Q: What is the target?

A: It is the putative RNA polymerase sigma factor RpoS from Gammaproteobacteria, possibly just one domain of it. The binder is a nanobody. Every structure and binding effect described here is computed, and none is measured.

Q: These are the sequences, numbered sequentially rather than by an antibody scheme.

Target: MIHWLEELNPKQKEVLARRFGLLGYEPSTLEEVGREIGLTRERVRQIQVEGLRRLREILIKQGLNMENLFNVEED

Starting nanobody, the first template: QVQLVESGGGLVQPGGSLRLSCAASGFVLIYLPIGWYRQAPGKQRELVARFEVFSGIKYADSVKGRFTISGDNAKNTVYLQMNSLKPEDTAVYYCNARVILDIEGGIFEDYWGQGTQVTVSS

Structure prediction before any mutation:
Amino acid sequence: MIHWLEELNPKQKEVLARRFGLLGYEPSTLEEVGREIGLTRERVRQIQVEGLRRLREILIKQGLNMENLFNVEED
Amino acid sequence: QVQLVESGGGLVQPGGSLRLSCAASGFVLIYLPIGWYRQAPGKQRELVARFEVFSGIKYADSVKGRFTISGDNAKNTVYLQMNSLKPEDTAVYYCNARVILDIEGGIFEDYWGQGTQVTVSS
């Protein structure tokens, strides 16, 4: 289950993680993320939209929602 | 519109067990992290157990091996199984989730339950 979430590219994962406080980050604004990773606010926004759309497609395609999140084993 | 409701708290003797439930309702596009926090009197709220979409399950060191987070897909419910309870586990336990409500705007919200009291009395 978690392995196929690697279909998000590293930049999408980093933008989402920084924007929404995942992988140990604190939530940041689009501007703050842009300053940290060397991109414009608009480019960060585009990556966020692409990343969220992809993540939702992956979760829907695999049936991953709240009901399925807890069937995934963590190493 | 997302609502989280905890239940299952109570008074238990040291060494006992409890199972907390968090029922979720409402529409969510993406669940990011979801899990359990606790707050003891006079202390700050602390992480107990959490599932996060990118990193999986994480436990606080103080509960690892004793507590287990799980879910029931049919009931849209998250559980915290608490075994070998200690007086130090006495706290109000909160269910928490961060969810995406809108992709285009990148809108997310943190939702908290009202909390359920767990008391471990020596």
């Amino acid at each position: 289950m978690i392995h196929w979430l690697e279909e998000l590219n590293p930049k999408q994962k980093e933008v989402l993680a920084r924007r929404f406080g995942l992988l140990g980050y604190e939530p940041s604004t689009l501007e703050e993320v842009g300053r940290e990773i060397g991109l414009t606010r608009e480019r960060v926004r585009q990556i966020q939209v692409e990343g969220l759309r992809r993540l939702r497609e992956i979760l829907i395609k695999q049936g991953l929602n709240m009901e399925n999140l807890f069937n995934v084993e963590e190493d | 519109q997302v609502q989280l409701v905890e239940s299952g708290g109570g008074l238990v003797q040291p060494g006992g067990s409890l199972r907390l439930s968090c029922a979720a309702s409402g529409f969510v596009l993406i669940y990011l992290p979801i899990g359990w926090y606790r707050q003891a009197p006079g202390k700050q709220r602390e992480l107990v157990a959490r599932f996060e979409v990118f990193s999986g399950i994480k436990y606080a060191d103080s509960v690892k091996g004793r507590f287990t987070i799980s879910g029931d897909n049919a009931k849209n419910t998250v559980y915290l199984q608490m075994n070998s309870l200690k007086p130090e586990d006495t706290a109000v336990y909160y269910c928490n989730a961060r969810v995406i409500l809108d992709i285009e705007g990148g809108i997310f919200e943190d939702y908290w339950g009202q909390g359920t009291q767990v008391t471990v009395s020596s």

Where is the site?

A: It spans several target helices and their connecting loops. Hydrophobic residues such as Phe20, Leu22, Leu52 and Phe70 lie alongside the positively charged Arg53 and Arg56.

Q: Binder Leu32 in CDR1 rests on target Phe20 and Leu22, while Phe54 in CDR2 touches Leu8, Lys13, Leu16, Leu22 and Leu23. How does changing leucine 32 to valine and phenylalanine 54 to asparagine affect affinity?

A: It is predicted to lower it greatly. No reliable pose emerges. Both substitutions remove hydrophobic surface, which probably leaves the target's leucines poorly covered.

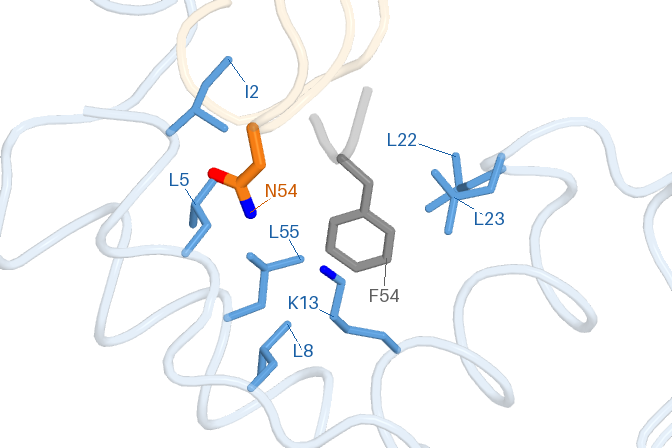
Phenylalanine 54 to asparagine, overlaid on the template's pose near target Leu8, Lys13 and Leu23, with the old side chain gray, the new orange and target residues blue. Here and below, any dashes link polar atoms that lie close in one sampled model; the text counts only contacts that most of the models share.

Q: Binder Tyr31 touches target Met66, and Arg98 in CDR3 hydrogen-bonds to the backbone of target Phe20. What do tyrosine 31 to arginine, leucine 32 to phenylalanine and arginine 98 to proline do to binding?

A: Predicted binding weakens sharply, and the mutant cannot be placed confidently. Proline cannot donate that hydrogen bond, though the added charge or bulk in CDR1 may also matter.

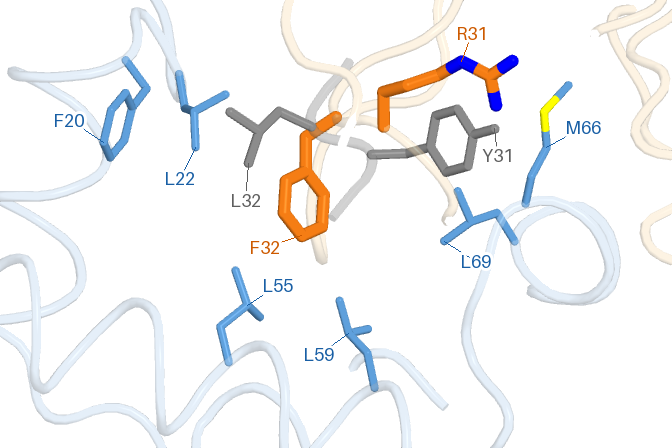
Leucine 32 to phenylalanine and tyrosine 31 to arginine, overlaid on the template's pose near target Phe20, Leu22 and Met66.

Q: Binder Phe51 contacts target Leu69 and Phe70, Glu52 touches Leu22 and bonds to the Leu23 backbone, and Ile103 meets Val49 and Leu52. After phenylalanine 51 to tyrosine, glutamate 52 to aspartate and isoleucine 103 to methionine, does the binder attach better?

A: No, it is expected to attach less well. Tyr51 adds a hydrogen bond to the target's Leu69 backbone, Asp52 loses the one to Leu23, and Met103 trades Val49 for Arg56. Binder Ile34 also leaves target Phe70. The losses may outweigh the gains.

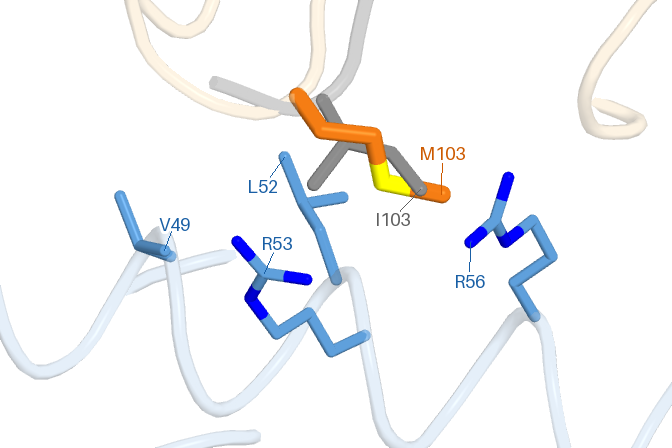
Isoleucine 103 to methionine, beside target Val49, Leu52 and Arg56.

Q: Binder Phe108 lies against target Phe20. Do phenylalanine 108 to glutamine and, at the leucine patch, phenylalanine 54 to isoleucine push affinity up or down?

A: Down, by prediction, with no dependable pose. Isoleucine may fill the patch less well than a ring, and polar glutamine seems a poor partner for Phe20.

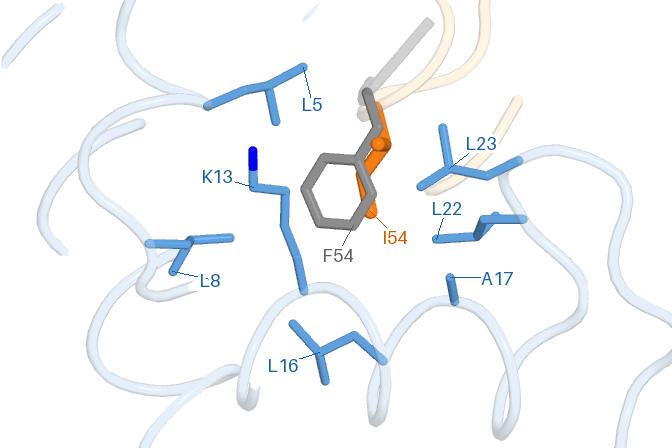
Phenylalanine 54 to isoleucine, among target Leu8, Leu16, Leu22 and Leu23.

Q: Binder Ile30 leans on target Leu55 and Arg56. How does isoleucine 30 to aspartate, with phenylalanine 54 to serine at the leucine patch, change affinity?

A: Computed affinity falls steeply, and the binder's position is uncertain. Small polar side chains replace two hydrophobic ones, presumably giving up too much buried surface.

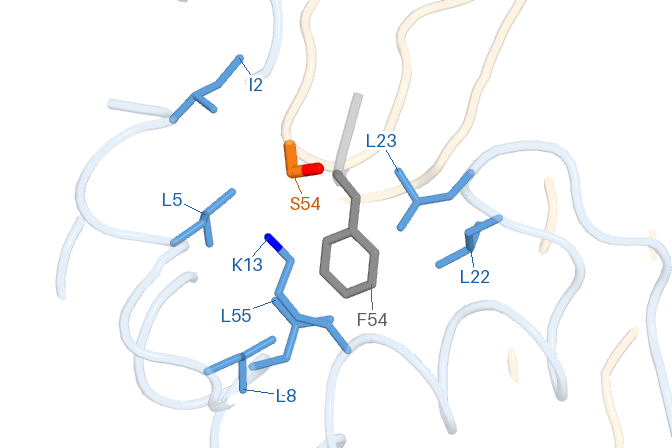
Phenylalanine 54 to serine, overlaid on the template's pose near target Leu8, Leu22 and Leu23.

Q: In CDR3, Ile100 touches target Phe20 and Leu52, and the Gly106 backbone hydrogen-bonds to target Arg19. What do isoleucine 100 to leucine and glycine 106 to serine do to binding?

A: They weaken it in the model. Leu100 keeps both partners, but Ser106 has no lasting contact. Glycine may allow a backbone shape that serine resists, though the substitutions are not separated.

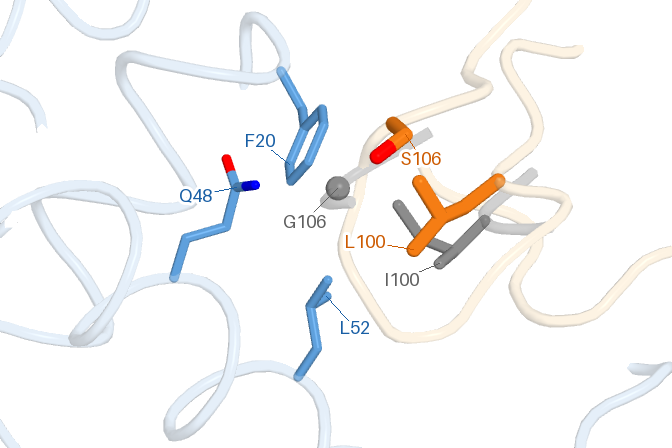
Isoleucine 100 to leucine and glycine 106 to serine, near target Phe20, Gln48 and Leu52.

Q: Binder Ile34 contacts target Met66 and Phe70, and Arg98 holds the Phe20 backbone. After isoleucine 34 to phenylalanine and arginine 98 to threonine, is attachment better?

A: No, it is predicted to be poorer. Phe34 finds no stable partner, and Thr98 touches Phe20 without the hydrogen bond. The pose shifts, bringing binder Glu104 to target Arg45 and Phe108 to Arg19, but parting Leu32 from Leu22 and Gly106 from Arg19. The new contacts apparently do not compensate.

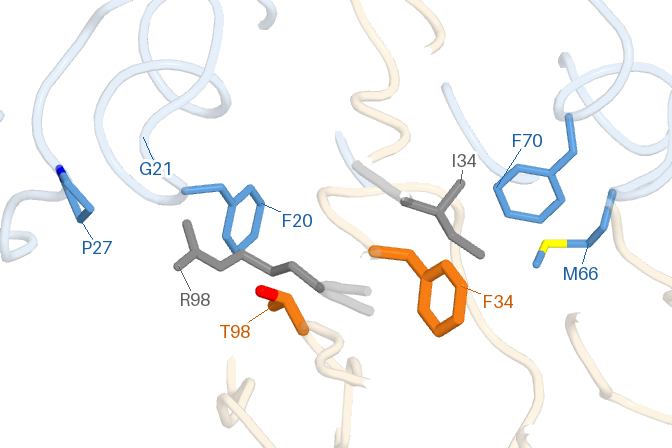
Arginine 98 to threonine and isoleucine 34 to phenylalanine, with target Phe20, Met66 and Phe70.

Q: Binder Gly56 grazes target Ile2, while Ile100 and Phe108 both touch target Phe20. Do glycine 56 to alanine, isoleucine 100 to arginine and phenylalanine 108 to histidine move affinity up or down?

A: Far down, the prediction says, leaving no trustworthy pose. Putting charged and polar groups around Phe20 is plausibly costly.

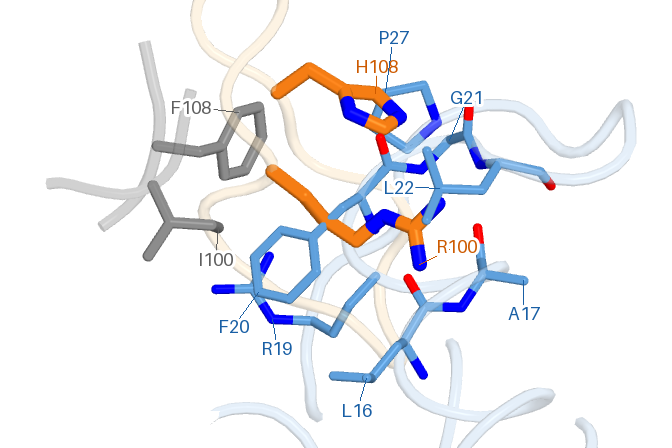
Isoleucine 100 to arginine and phenylalanine 108 to histidine, overlaid on the template's pose near target Arg19, Phe20 and Pro27.

Q: Binder Ile30 meets target Leu55 and Arg56, and both Pro33 and Glu52 touch Leu22. How do isoleucine 30 to leucine, proline 33 to isoleucine and glutamate 52 to aspartate change affinity?

A: They probably raise it, by prediction, and this mutant becomes the template. All three keep those packing partners, yet Asp52 lacks the bond to the target's Leu23 backbone and binder Leu32 leaves Leu22. The contacts do not explain the gain.

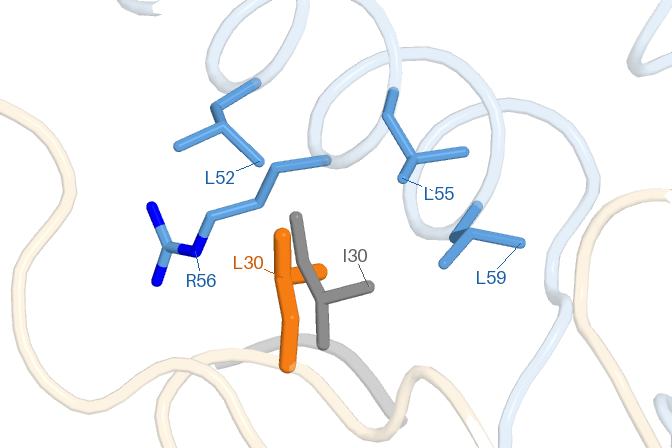
Isoleucine 30 to leucine, beside target Leu55, Arg56 and Leu59.

Q: Binder Leu29 rests on target Arg56, Phe54 fills the leucine patch, and Gly105 brushes Arg19 and Gln48. What do leucine 29 to isoleucine, phenylalanine 54 to tryptophan and glycine 105 to serine do to binding?

A: Modelled binding weakens. Ile29 only skims Arg56, and Ser105 only Gln48. Trp54 gains target Leu5 and Leu55 but loses Ala17, while binder Leu30 reaches Leu59 and Ile103 reaches Arg56. A wider reach need not mean a better fit.

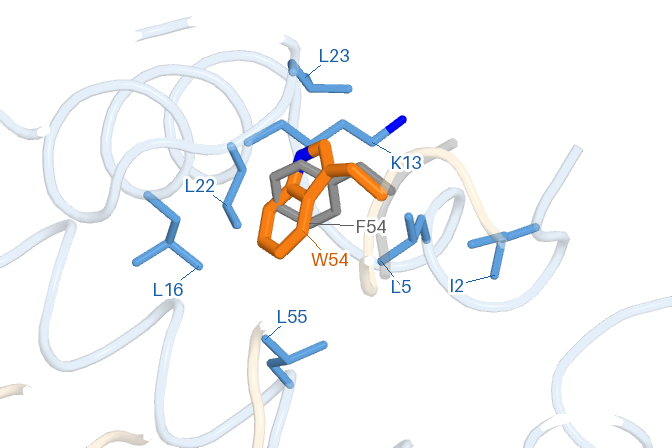
Phenylalanine 54 to tryptophan, among target Leu5, Leu16, Leu23 and Leu55.

Q: Binder Ile34 touches target Met66 and Phe70, and Phe108 touches Phe20. After isoleucine 34 to valine and phenylalanine 108 to methionine, does the binder attach better?

A: No, predicted attachment is about as before, so the template stays. The shorter Val34 loses steady contact, while flexible Met108 spans target Phe20 and Pro27. The effects may cancel, or both may be small.

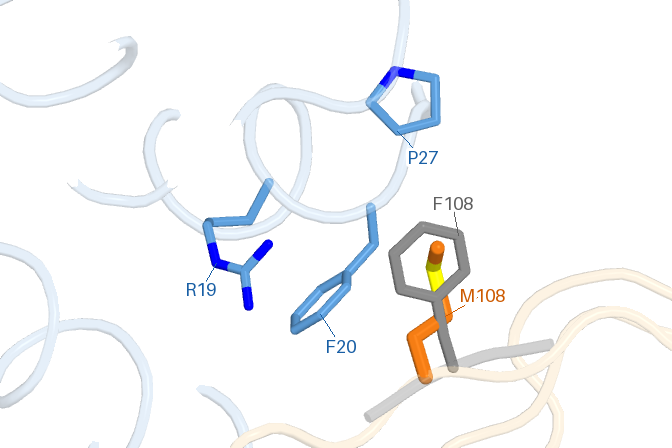
Phenylalanine 108 to methionine, beside target Arg19, Phe20 and Pro27.

Q: Binder Leu32 contacts target Phe20, Phe51 contacts Ile2, Leu69 and Phe70, and Ile103 contacts Val49, Leu52 and Arg53. Do leucine 32 to tryptophan, phenylalanine 51 to isoleucine and isoleucine 103 to valine push affinity up or down?

A: Sharply down in the calculation, with no convincing pose. All remain hydrophobic, so shape is the likely trouble: tryptophan may crowd its space while the smaller pair leave gaps.

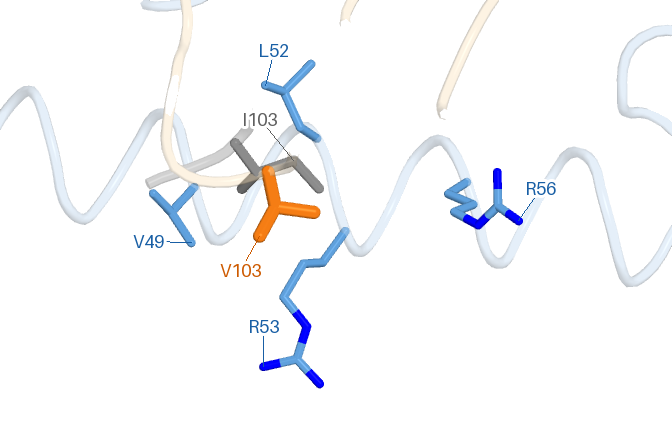
Isoleucine 103 to valine, near target Val49, Leu52 and Arg53.

Q: Binder Leu29 lies against target Arg56, and Phe108 against Phe20. How do leucine 29 to glutamate and phenylalanine 108 to methionine change affinity?

A: They are expected to raise it, and both enter the template. Glu29 forms a salt bridge with Arg56, and Met108 again adds Pro27. Binder Phe51, Ile57 and Asn73 pick up target Val72, Glu74 and Glu67 respectively, while Ile103 leaves Arg53. Charge pairing is an attractive explanation, but neither substitution appears alone.

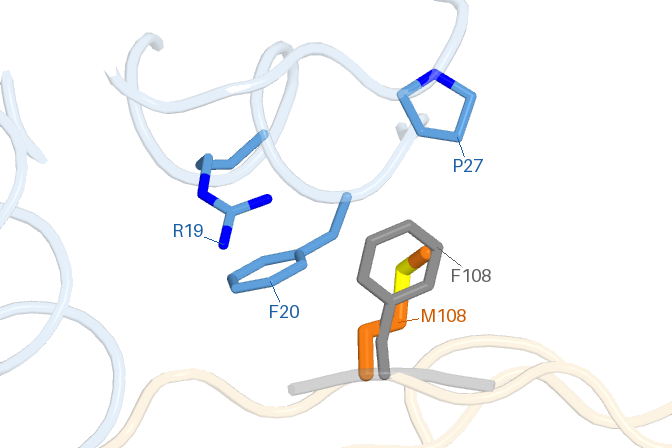
Phenylalanine 108 to methionine, with target Phe20 and Pro27.

Q: Binder Leu32 touches target Phe20, and Ile57 touches Glu74. What do leucine 32 to lysine and isoleucine 57 to valine do to binding?

A: They greatly weaken predicted binding, and no pose is credible. Lysine puts a charge by an aromatic, hydrophobic surface. Smaller, larger and charged replacements for Leu32 all accompany steep drops, suggesting a close fit, though always alongside other substitutions.

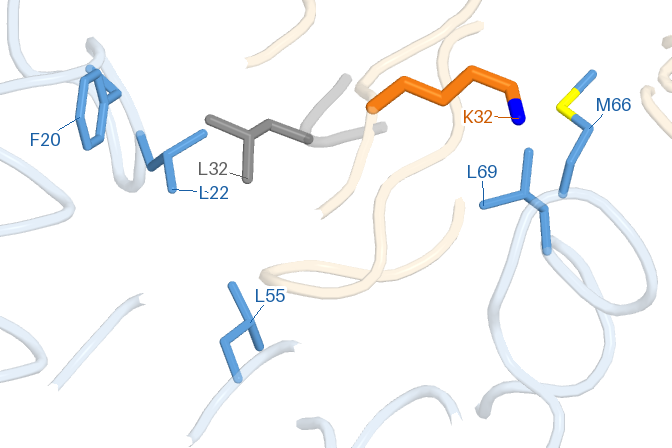
Leucine 32 to lysine, overlaid on the template's pose near target Phe20, Leu22 and Leu55.

Q: Binder Phe51 now meets target Leu69 and Val72, and Arg98 bonds to the backbone of Phe20 and Gly21. After phenylalanine 51 to tyrosine and arginine 98 to asparagine, is attachment better?

A: No, it is computed to be weaker. Tyr51 keeps only Leu69, and Asn98 loses its hold, probably being too short. Binder Leu30, Asp52 and Val53 gain contacts, but Ile57 leaves target Glu74 and Val78 leaves Phe70.

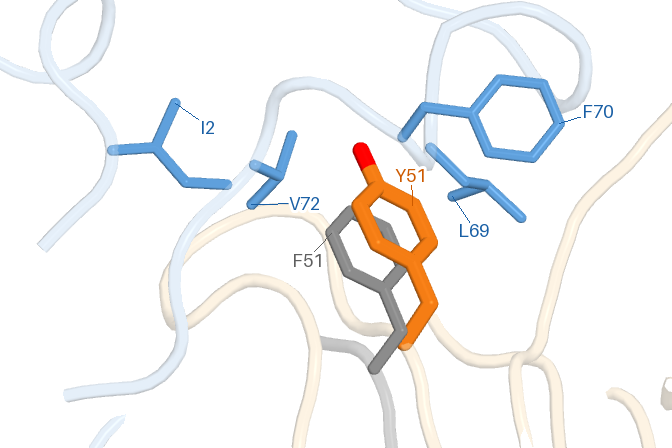
Phenylalanine 51 to tyrosine, near target Leu69, Phe70 and Val72.

Q: Binder Ile33 touches target Leu22, and Phe54 covers the patch, now including Leu5 and Leu55. Do isoleucine 33 to glutamine and phenylalanine 54 to arginine send affinity up or down?

A: Far down, as modelled. The pose moves and Gln33 disengages. Arg54 retains only target Leu5 and Leu23. New backbone hydrogen bonds, from Arg54 to target His3 and binder Val53 to target Trp4, seem a poor exchange for hydrophobic packing.

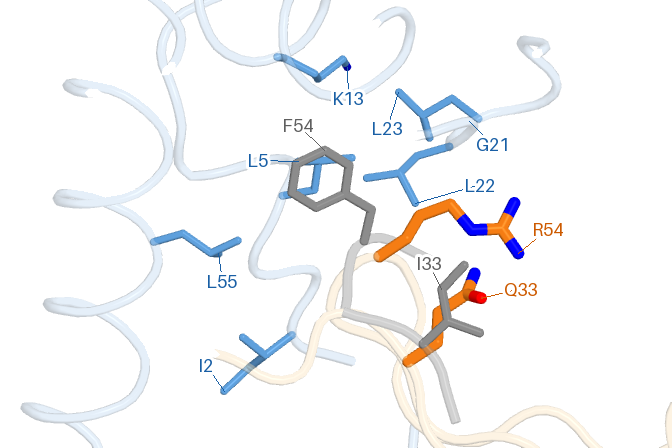
Phenylalanine 54 to arginine and isoleucine 33 to glutamine, with target Leu5, Leu22 and Leu23.

Q: Binder Ile100 contacts target Phe20 and Leu52, and Ile103 contacts Leu52 and Arg56. How do isoleucine 100 to valine and isoleucine 103 to tyrosine change affinity?

A: Predicted affinity drops heavily. Both keep their partners, and Tyr103 even hydrogen-bonds to Arg56. However, binder Glu29 loses its salt bridge, Leu30 moves from Arg56 to Leu55, and Phe51 leaves target Val72. Tyrosine may be drawing Arg56 away from CDR1.

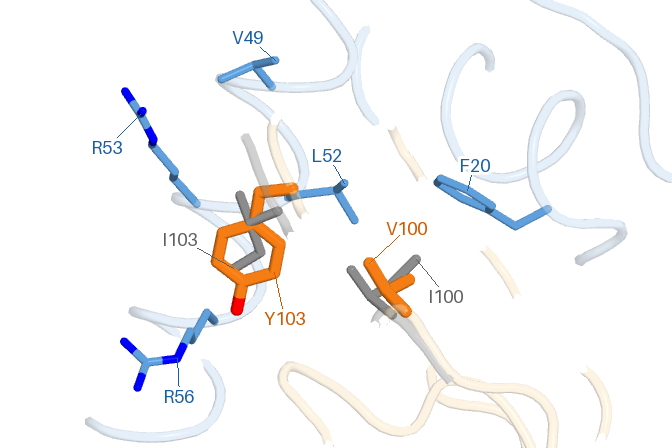
Isoleucine 103 to tyrosine and isoleucine 100 to valine, beside target Phe20, Leu52 and Arg56.

Q: Binder Ile34 now touches target Leu69 and Phe70, while Val53 only brushes residues including Trp4 and Leu59. What do isoleucine 34 to histidine and valine 53 to isoleucine do to binding?

A: They strengthen it in the prediction, and both are kept. His34 holds Phe70, and Ile53 settles against Trp4 and Leu59, perhaps because its extra carbon fills a gap. Binder Asp52 regains target Leu22 and bonds to the Leu23 backbone, and Ile57 moves from Glu74 to Phe70. Phe51 leaves target Val72, and Asn73 loses a bond to the Glu67 backbone. Neither substitution can take sole credit.

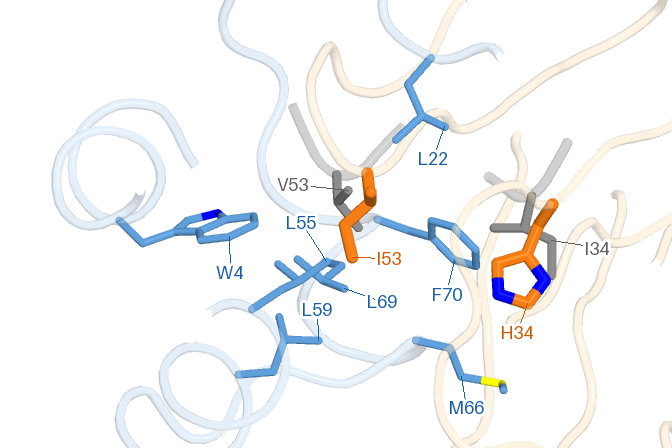
Valine 53 to isoleucine and isoleucine 34 to histidine, with target Trp4, Leu59 and Phe70.

Q: Which design is best overall?

A: That last mutant, carrying Glu29, Leu30, Ile33, His34, Asp52, Ile53 and Met108. It is predicted to bind far better than the start, with a confidently modelled interface.

Its sequence is: QVQLVESGGGLVQPGGSLRLSCAASGFVELYLIHGWYRQAPGKQRELVARFDIFSGIKYADSVKGRFTISGDNAKNTVYLQMNSLKPEDTAVYYCNARVILDIEGGIMEDYWGQGTQVTVSS

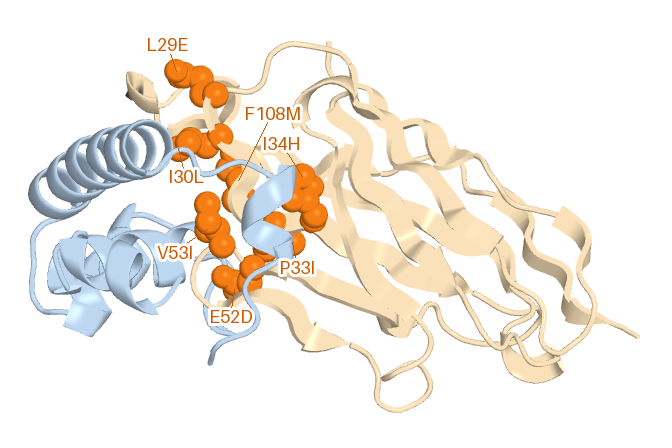
The final complex, target pale blue and binder pale orange, with side chains that differ from the start as orange spheres.

Q: What does this target want from a binder?

A: The predictions favor well-fitted hydrophobic side chains, with the caveat that substitutions always come in groups. Binder Phe54 covers the target's leucine patch, and Leu32, Ile100 and Met108 surround Phe20. Ile33 meets Leu22, Ile53 meets Trp4 and Leu59, Ile103 meets Leu52, and Phe51 and His34 meet Phe70.

They also favor polar groups with specific partners: binder Glu29 and Glu104 opposite target Arg56 and Arg53, a long Arg98 reaching the Phe20 backbone, and Asp52 at the Leu23 backbone, with glycine retained at 106.

They disfavor polar or charged residues at binder positions 32, 54 and 100, resizing Leu32 or Phe54, shortening Arg98, and new hydrogen bonds that come at the expense of packing or a salt bridge.